Designing a minibinder for acyl-coenzyme A thioesterase 13

The binder covers a surface made of an exposed beta-strand edge, the helices beside it and the surrounding loops. This surface belongs to acyl-coenzyme A thioesterase 13 from flowering plants (Mesangiospermae), and the 72-residue minibinder meets it mainly with its first helix and third strand. All structures here are modeled, and every binding outcome is a prediction drawn from them, not a measurement.

Target sequence: MDDSKIQESRRSLEGKSKGTMGTAVETSSSEGLQILQAHQGFFRCHFVVPDHLLDQHGNWHAGAIATLIDIVGAAAVYSIAGHAQASVDFTVSFFSTAKFQEEIEIEAKVVGGQGNLIAFVVEIIRKSSGELIAIGKQWTTTKPQARSSRL

Starting binder: MSVFKVVFEIIEKLFQELSKSDSDKTLTDRFVMILPDDPTMYAKVFIEADLTKKGGKSIQTFNIHYIFKDVN

Predicted complex (target, then binder):
Amino acid sequence: MDDSKIQESRRSLEGKSKGTMGTAVETSSSEGLQILQAHQGFFRCHFVVPDHLLDQHGNWHAGAIATLIDIVGAAAVYSIAGHAQASVDFTVSFFSTAKFQEEIEIEAKVVGGQGNLIAFVVEIIRKSSGELIAIGKQWTTTKPQARSSRL
Amino acid sequence: MSVFKVVFEIIEKLFQELSKSDSDKTLTDRFVMILPDDPTMYAKVFIEADLTKKGGKSIQTFNIHYIFKDVN
């Protein structure tokens, strides 16, 4: 029942990470991502910062962080909706960053829904200290049947 | 939900520009984007990027807002 949506969502996220689905940016930003837990409306993942995602200052690229927030949050939404949804709004606040080889924990939760709208929150956490690196929030929407398959 | 390649590149450039600032600063951008999977629709995209300095720390935030429209 709900398990099939969770498994489809898991496969989609794994596909993005491995390059069998999604875009090159999604794959590059999530290579090596490990799903630790997946429930309806919830994903917890582990990630280790690789050297190819560092900015000119040796910090984990803000865009790569935002991409992880987007795709892991989307997986949480997918596990409820049973399909991909379009973004309506996306906010990310960065409080810190991370260096090469730091271990990261990612926690995505669906936090609300109204009609065709589903909202998620994702926390990016430094595993060693529990420090919040970033938090993202997004509202998503379903498209009409002929259009909802596009995103 | 797909990665917004163009949006991501714009945000990265805005944050790079913000990182040069010694004080609080806000940068905005706006544009129209055709949806890759549905050419009958487009999105008006609004981006705000903020740098806030508090107690010796820098906090960077972005907000993206999409307004979806039918081309017909």

Each trial makes one or more replacements in the best binder so far, called the reference.

Trial 1 makes K5D in the binder's helix, where lysine rests against target V25. This replacement probably leaves the binder holding far less tightly, according to the prediction. The model finds no reliable placement for the variant, so contacts cannot explain the result, and the starting design remains the reference.

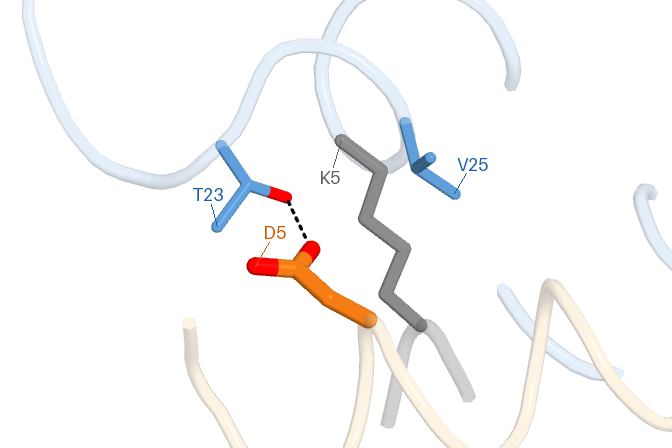
K5D near target T23 and V25, with the old side chain gray, the new one orange and target residues blue. Here and below, any dashes link polar atoms that lie close in one sampled model; the description keeps to bonds found in a majority of the models.

Trial 2 makes F15S farther along the helix, where phenylalanine lies against target F94. When it is modeled, the complex is greatly stabilized. Serine only grazes target A62, but the binder shifts, bringing its F8 onto target D70 and its I11 onto target A62 and F94. Removing the bulky ring may let the helix settle better. F15S is carried forward.

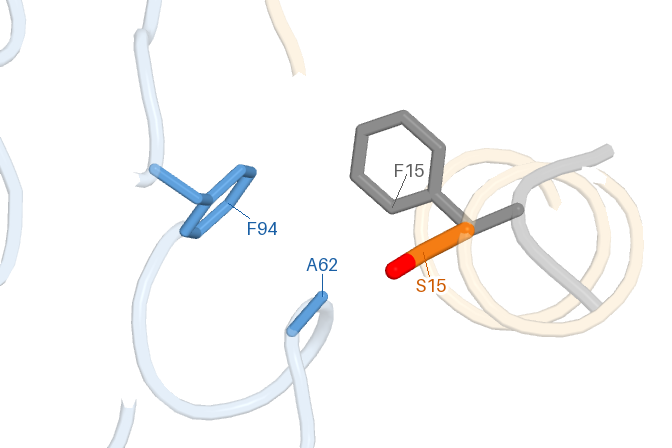
F15S beside target A62 and F94.

Trial 3 makes D70F in the binder's third strand, where aspartate brushes target A146. The replacement seems highly unfavorable to predicted binding. No dependable arrangement of the complex emerges, leaving the cause open.

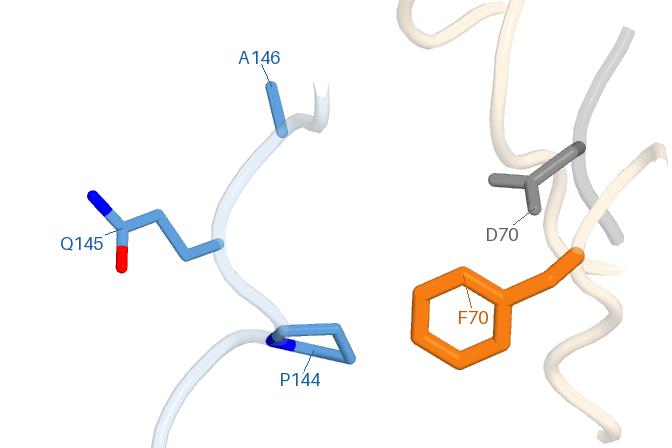
Binder D70F with target P144, Q145 and A146.

Trial 4 makes M41S in the second strand, where methionine leans on target P144 and Q145. In this variant, computed binding is much weaker than in the reference. Serine scarcely reaches P144, and the binder moves, with its F4 displacing its F8 from target A66 and D70. Methionine's length probably helps brace the binder against the target loop.

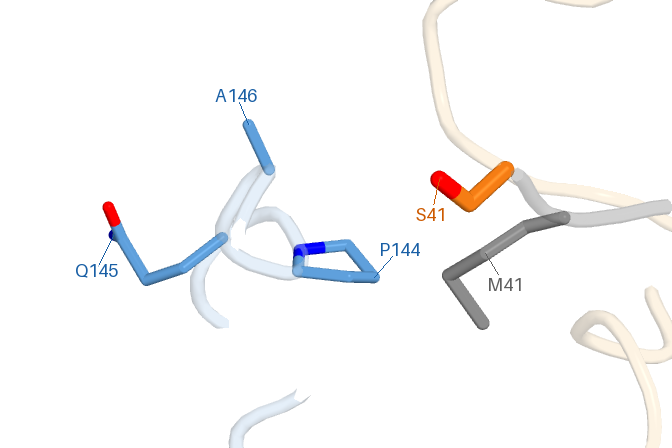
M41S near target P144, Q145 and A146.

Trial 5 makes K5D+F68Y. Binder K5 touches target V25, while binder F68 rests on target P144 and shares a backbone hydrogen bond with target R147. The pair is predicted to leave the binder holding far more tightly. D5 contacts target T23 and V25, hydrogen-bonding to T23. Y68 covers target A86, S87 and P144 and bonds to the S87 backbone, plausibly through its added hydroxyl. The binder also shifts, and its F4 takes over target T67 and D70 from its F8.

Both replacements are carried forward. K5D alone fares badly in the starting design, so its effect appears to depend on context, but neither replacement is isolated here and neither can take the credit.

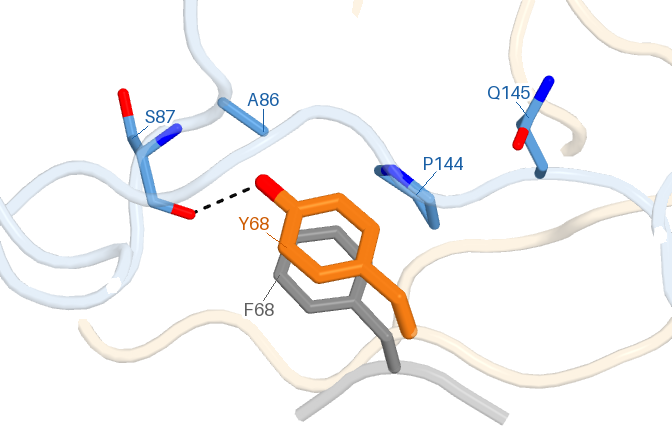
F68Y with target A86, S87, P144 and Q145.

Trial 6 makes E12S+Y68N. Binder E12 touches target H61 and G63, and Y68 covers target A86, S87 and P144. When the pair is modeled, the complex is strongly destabilized. S12 hydrogen-bonds to the G63 backbone, while N68 keeps no consistent contact. Losing the aromatic ring is a plausible cost, though the two effects cannot be separated.

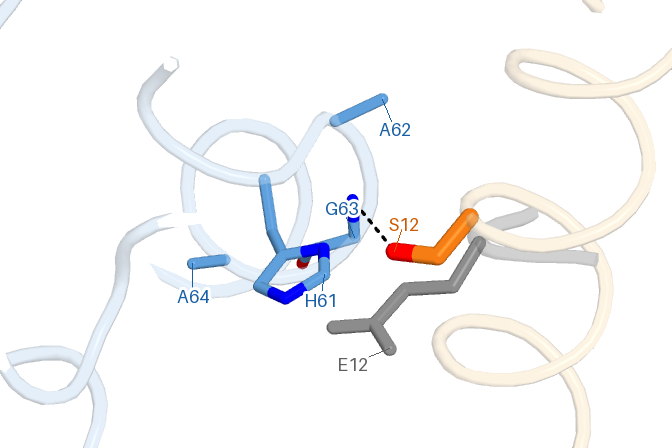
E12S beside target H61, A62, G63 and A64.

Trial 7 makes S58Y+Y66I in the third strand. S58 skims target F94 and F95, and Y66 lies over target S87 and V88, pairing with the V88 backbone. Together the replacements seem unfavorable to predicted binding. Y58 finds no lasting partner, I66 keeps the tyrosine's partners, and the helix contacts rearrange. These changes do not reveal which replacement is responsible.

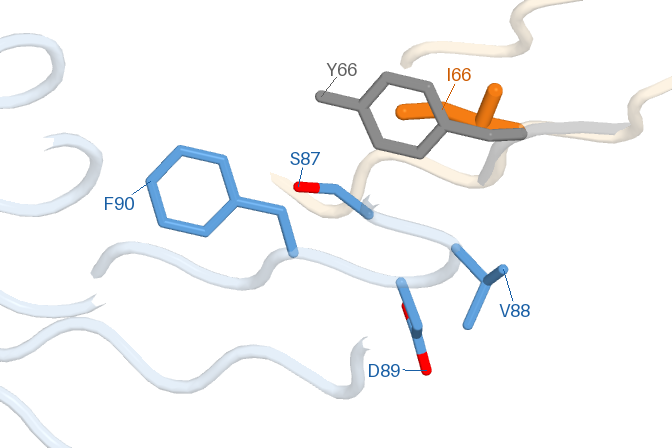
Y66I along target S87, V88, D89 and F90.

Trial 8 makes I11M in the helix, where isoleucine sits against target A62. In this variant, binding is expected to be much weaker than in the reference. Methionine still meets A62, and binder E12 loses target G63. So small a change hardly explains the result, although the site may prefer a compact, branched side chain.

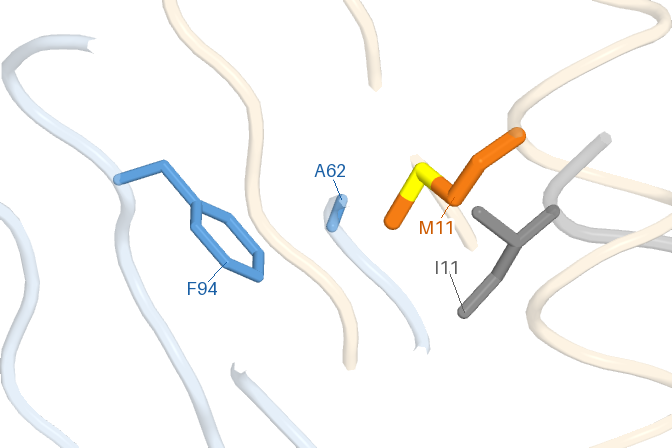
I11M near target A62 and F94, with the old binder laid onto the new pose.

Trial 9 makes F62V in the third strand, where phenylalanine touches target F94 and pairs with the backbone of target V92. The modeled binder probably holds less tightly. Valine preserves both interactions, but the helix contacts change, and binder D5 loses target T23. The large ring may help support the helix in its position.

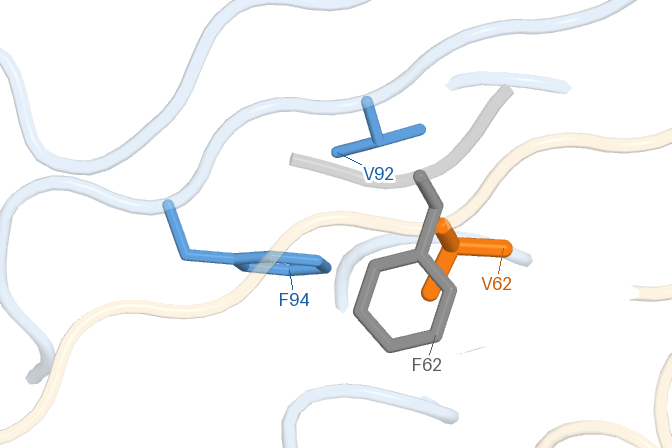
F62V beside target V92 and F94.

Trial 10 makes H65K, where histidine only brushes target V88 and D89. When it is modeled, the complex is essentially unaffected. Lysine stays just as peripheral and forms no salt bridge with D89, which suggests that this side chain contributes little. The reference keeps H65.

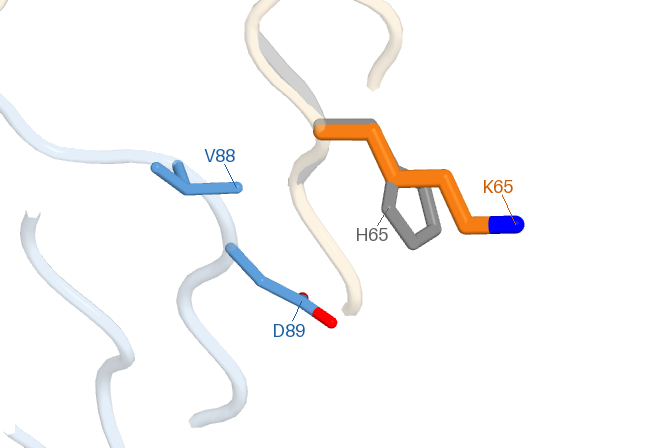
H65K near target V88 and D89.

Trial 11 makes Y66D, replacing the tyrosine that covers target S87 and V88. It seems highly unfavorable to computed binding. Aspartate hardly reaches V88, and the backbone hydrogen bond to that residue disappears. Isoleucine retains this bond in trial 7, so a side chain with a sizable nonpolar surface probably helps keep the strands paired.

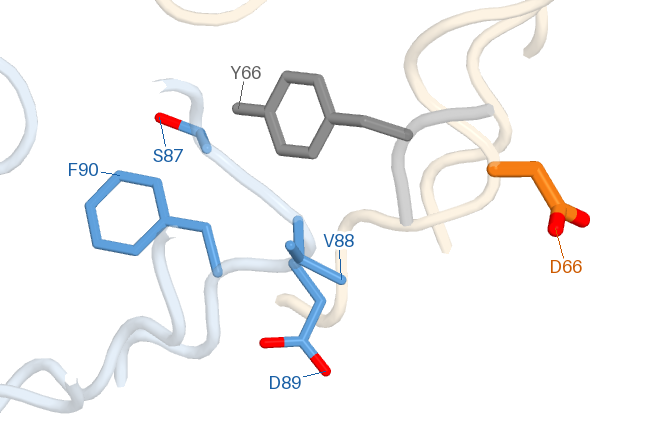
Y66D along target S87, V88, D89 and F90.

Trial 12 makes E12R, where glutamate meets target H61 and G63. In this variant, predicted binding is much weaker than in the reference. Arginine keeps only H61, and the binder shifts, pulling its F4 off target T67, D70 and F90. Positive charge may be unwelcome at the start of this target helix, where backbone amides tend to favor hydrogen-bond acceptors.

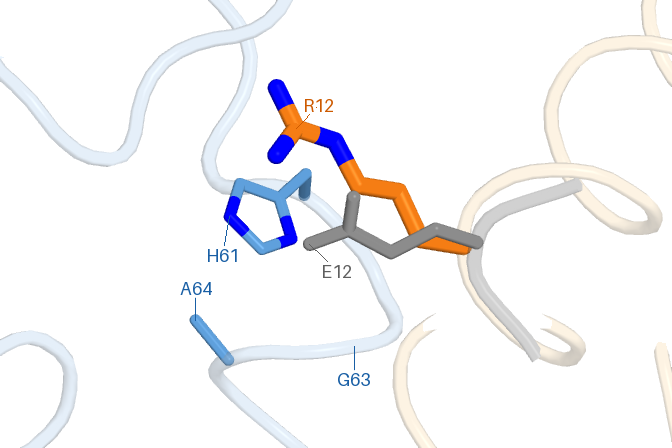
E12R with target H61, G63 and A64.

Trial 13 makes L35D in a binder loop, where leucine grazes target P144. The replacement is expected to leave the binder holding less tightly. Aspartate has no persistent contact, and binder Y68 also loses P144. Leucine may help maintain a nonpolar patch around that proline.

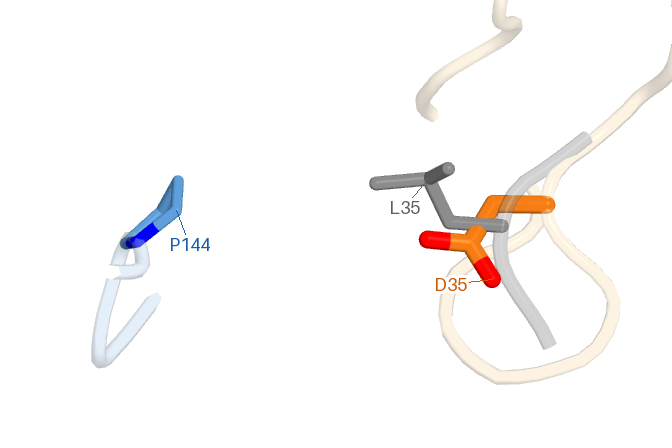
L35D near target P144.

Trial 14 makes E12Y, again replacing the glutamate against target H61 and G63. When it is modeled, the complex is about as stable as before. Tyrosine keeps H61, while binder I11 gains target A66 and binder Q16 hydrogen-bonds to target D55. Negative charge thus appears dispensable here, perhaps because other contacts compensate. The reference keeps E12.

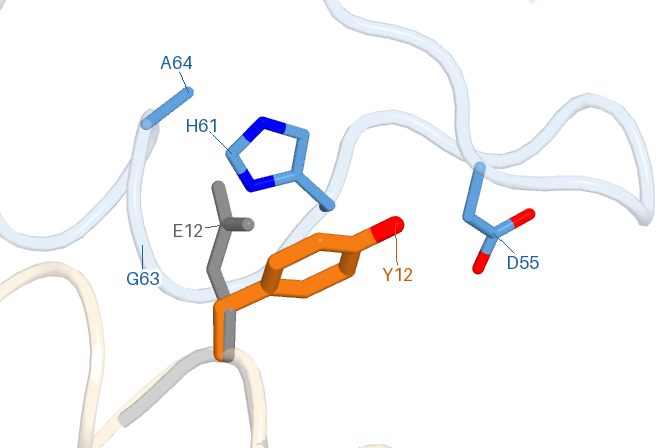
E12Y with target D55, H61, G63 and A64.

Trial 15 makes F62I, where phenylalanine meets target F94 and the V92 backbone. The replacement seems unfavorable to predicted binding. Like valine, isoleucine keeps both interactions while binder D5 loses target T23. The agreement suggests that a smaller, branched side chain cannot fill the ring's structural role.

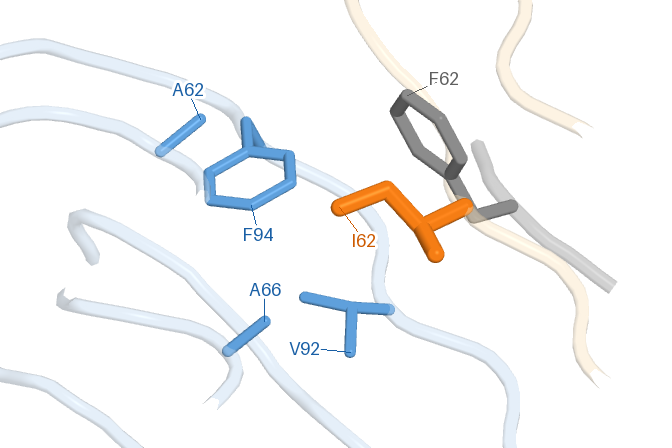
F62I among target A62, A66, V92 and F94.

Trial 16 makes Q60M+Y68T. Binder Q60 lies against target F94 and pairs with its backbone, while Y68 spans target A86, S87 and P144. In this variant, computed binding is weaker than in the reference. M60 preserves the glutamine's contacts, but T68 holds none steadily, and binder M41 loses P144. As in trial 6, suspicion falls on the missing tyrosine, though it is not tested alone.

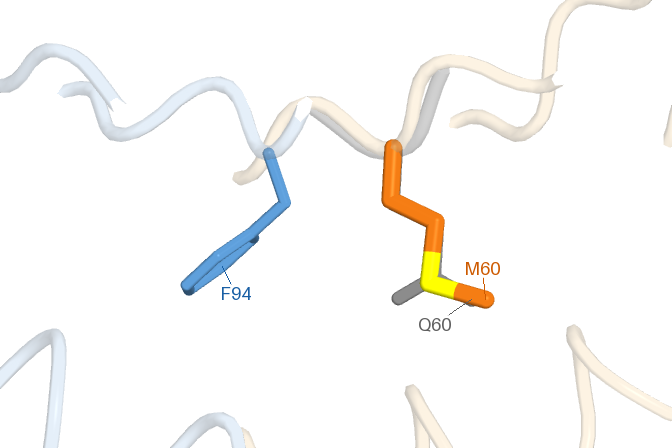
Q60M beside target F94.

Trial 17 makes D38W in a binder loop, where aspartate skims target P144, Q145 and A146. The modeled binder probably holds far less tightly. Tryptophan lands on target A86 and K143, but the binder shifts, separating its D5 from target T23 and its E12 from target G63. The bulky ring may gain its contacts at the helix's expense.

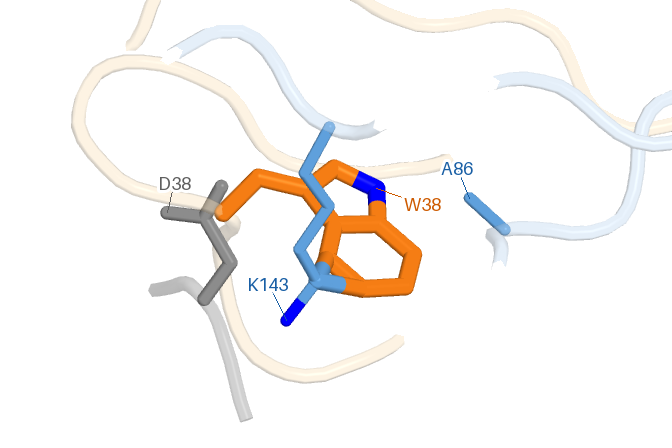
D38W near target A86 and K143, with the old binder laid onto the new pose.

Trial 18 makes F4N in the helix, where phenylalanine presses on target A66, T67, D70 and F90. When it is modeled, the complex is stabilized. Asparagine hydrogen-bonds to target D70 and S87, and binder F8 moves onto target A66 and T67. A small amide probably suits these polar partners better than a ring, even though binder D5 now sits near the similarly negative target E26. F4N is carried forward.

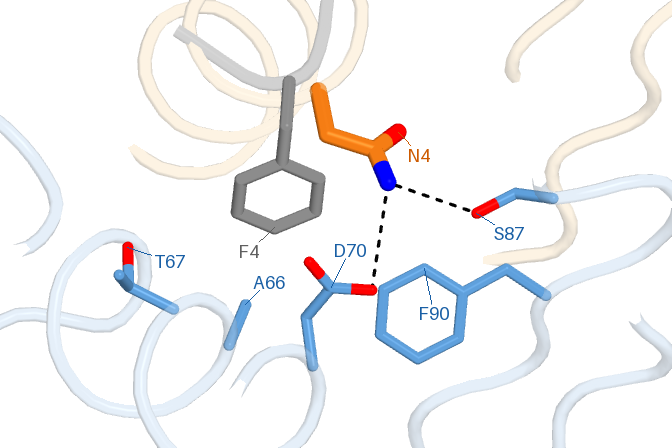
F4N among target A66, T67, D70, S87 and F90.

The best design overall is F4N+K5D+F15S+F68Y. It is predicted to bind far better than the start, and its interface is modeled with confidence.

Final binder: MSVNDVVFEIIEKLSQELSKSDSDKTLTDRFVMILPDDPTMYAKVFIEADLTKKGGKSIQTFNIHYIYKDVN

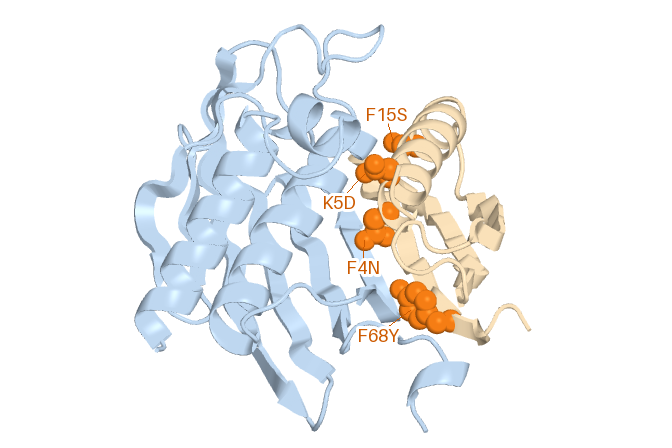
The final complex, with the target pale blue, the binder pale orange and side chains that differ from the start as orange spheres.

The predictions favor a binder strand that pairs with the target's exposed edge, joining the backbones of binder positions 60, 62, 64 and 66 to target F94, V92, F90 and V88. Along that strand they favor phenylalanine at 62, a large, mostly nonpolar side chain such as tyrosine at 66, and tyrosine at 68, although 68 is only ever varied in pairs. Nonpolar M41 and L35 appear to support the contact with target P144.

On the binder's helix, the predictions favor a small hydrogen-bonding amide at 4, isoleucine at 11 and a small residue at 15, with F8 lying against the target helix. Glutamate and tyrosine serve about equally at 12, while aspartate at 5 is supported only alongside S15 and Y68. The predictions argue against arginine at 12, aspartate at 35 or 66, a short polar residue at 41, smaller branched residues at 62, and bulky aromatics at binder positions 15, 38 and 70.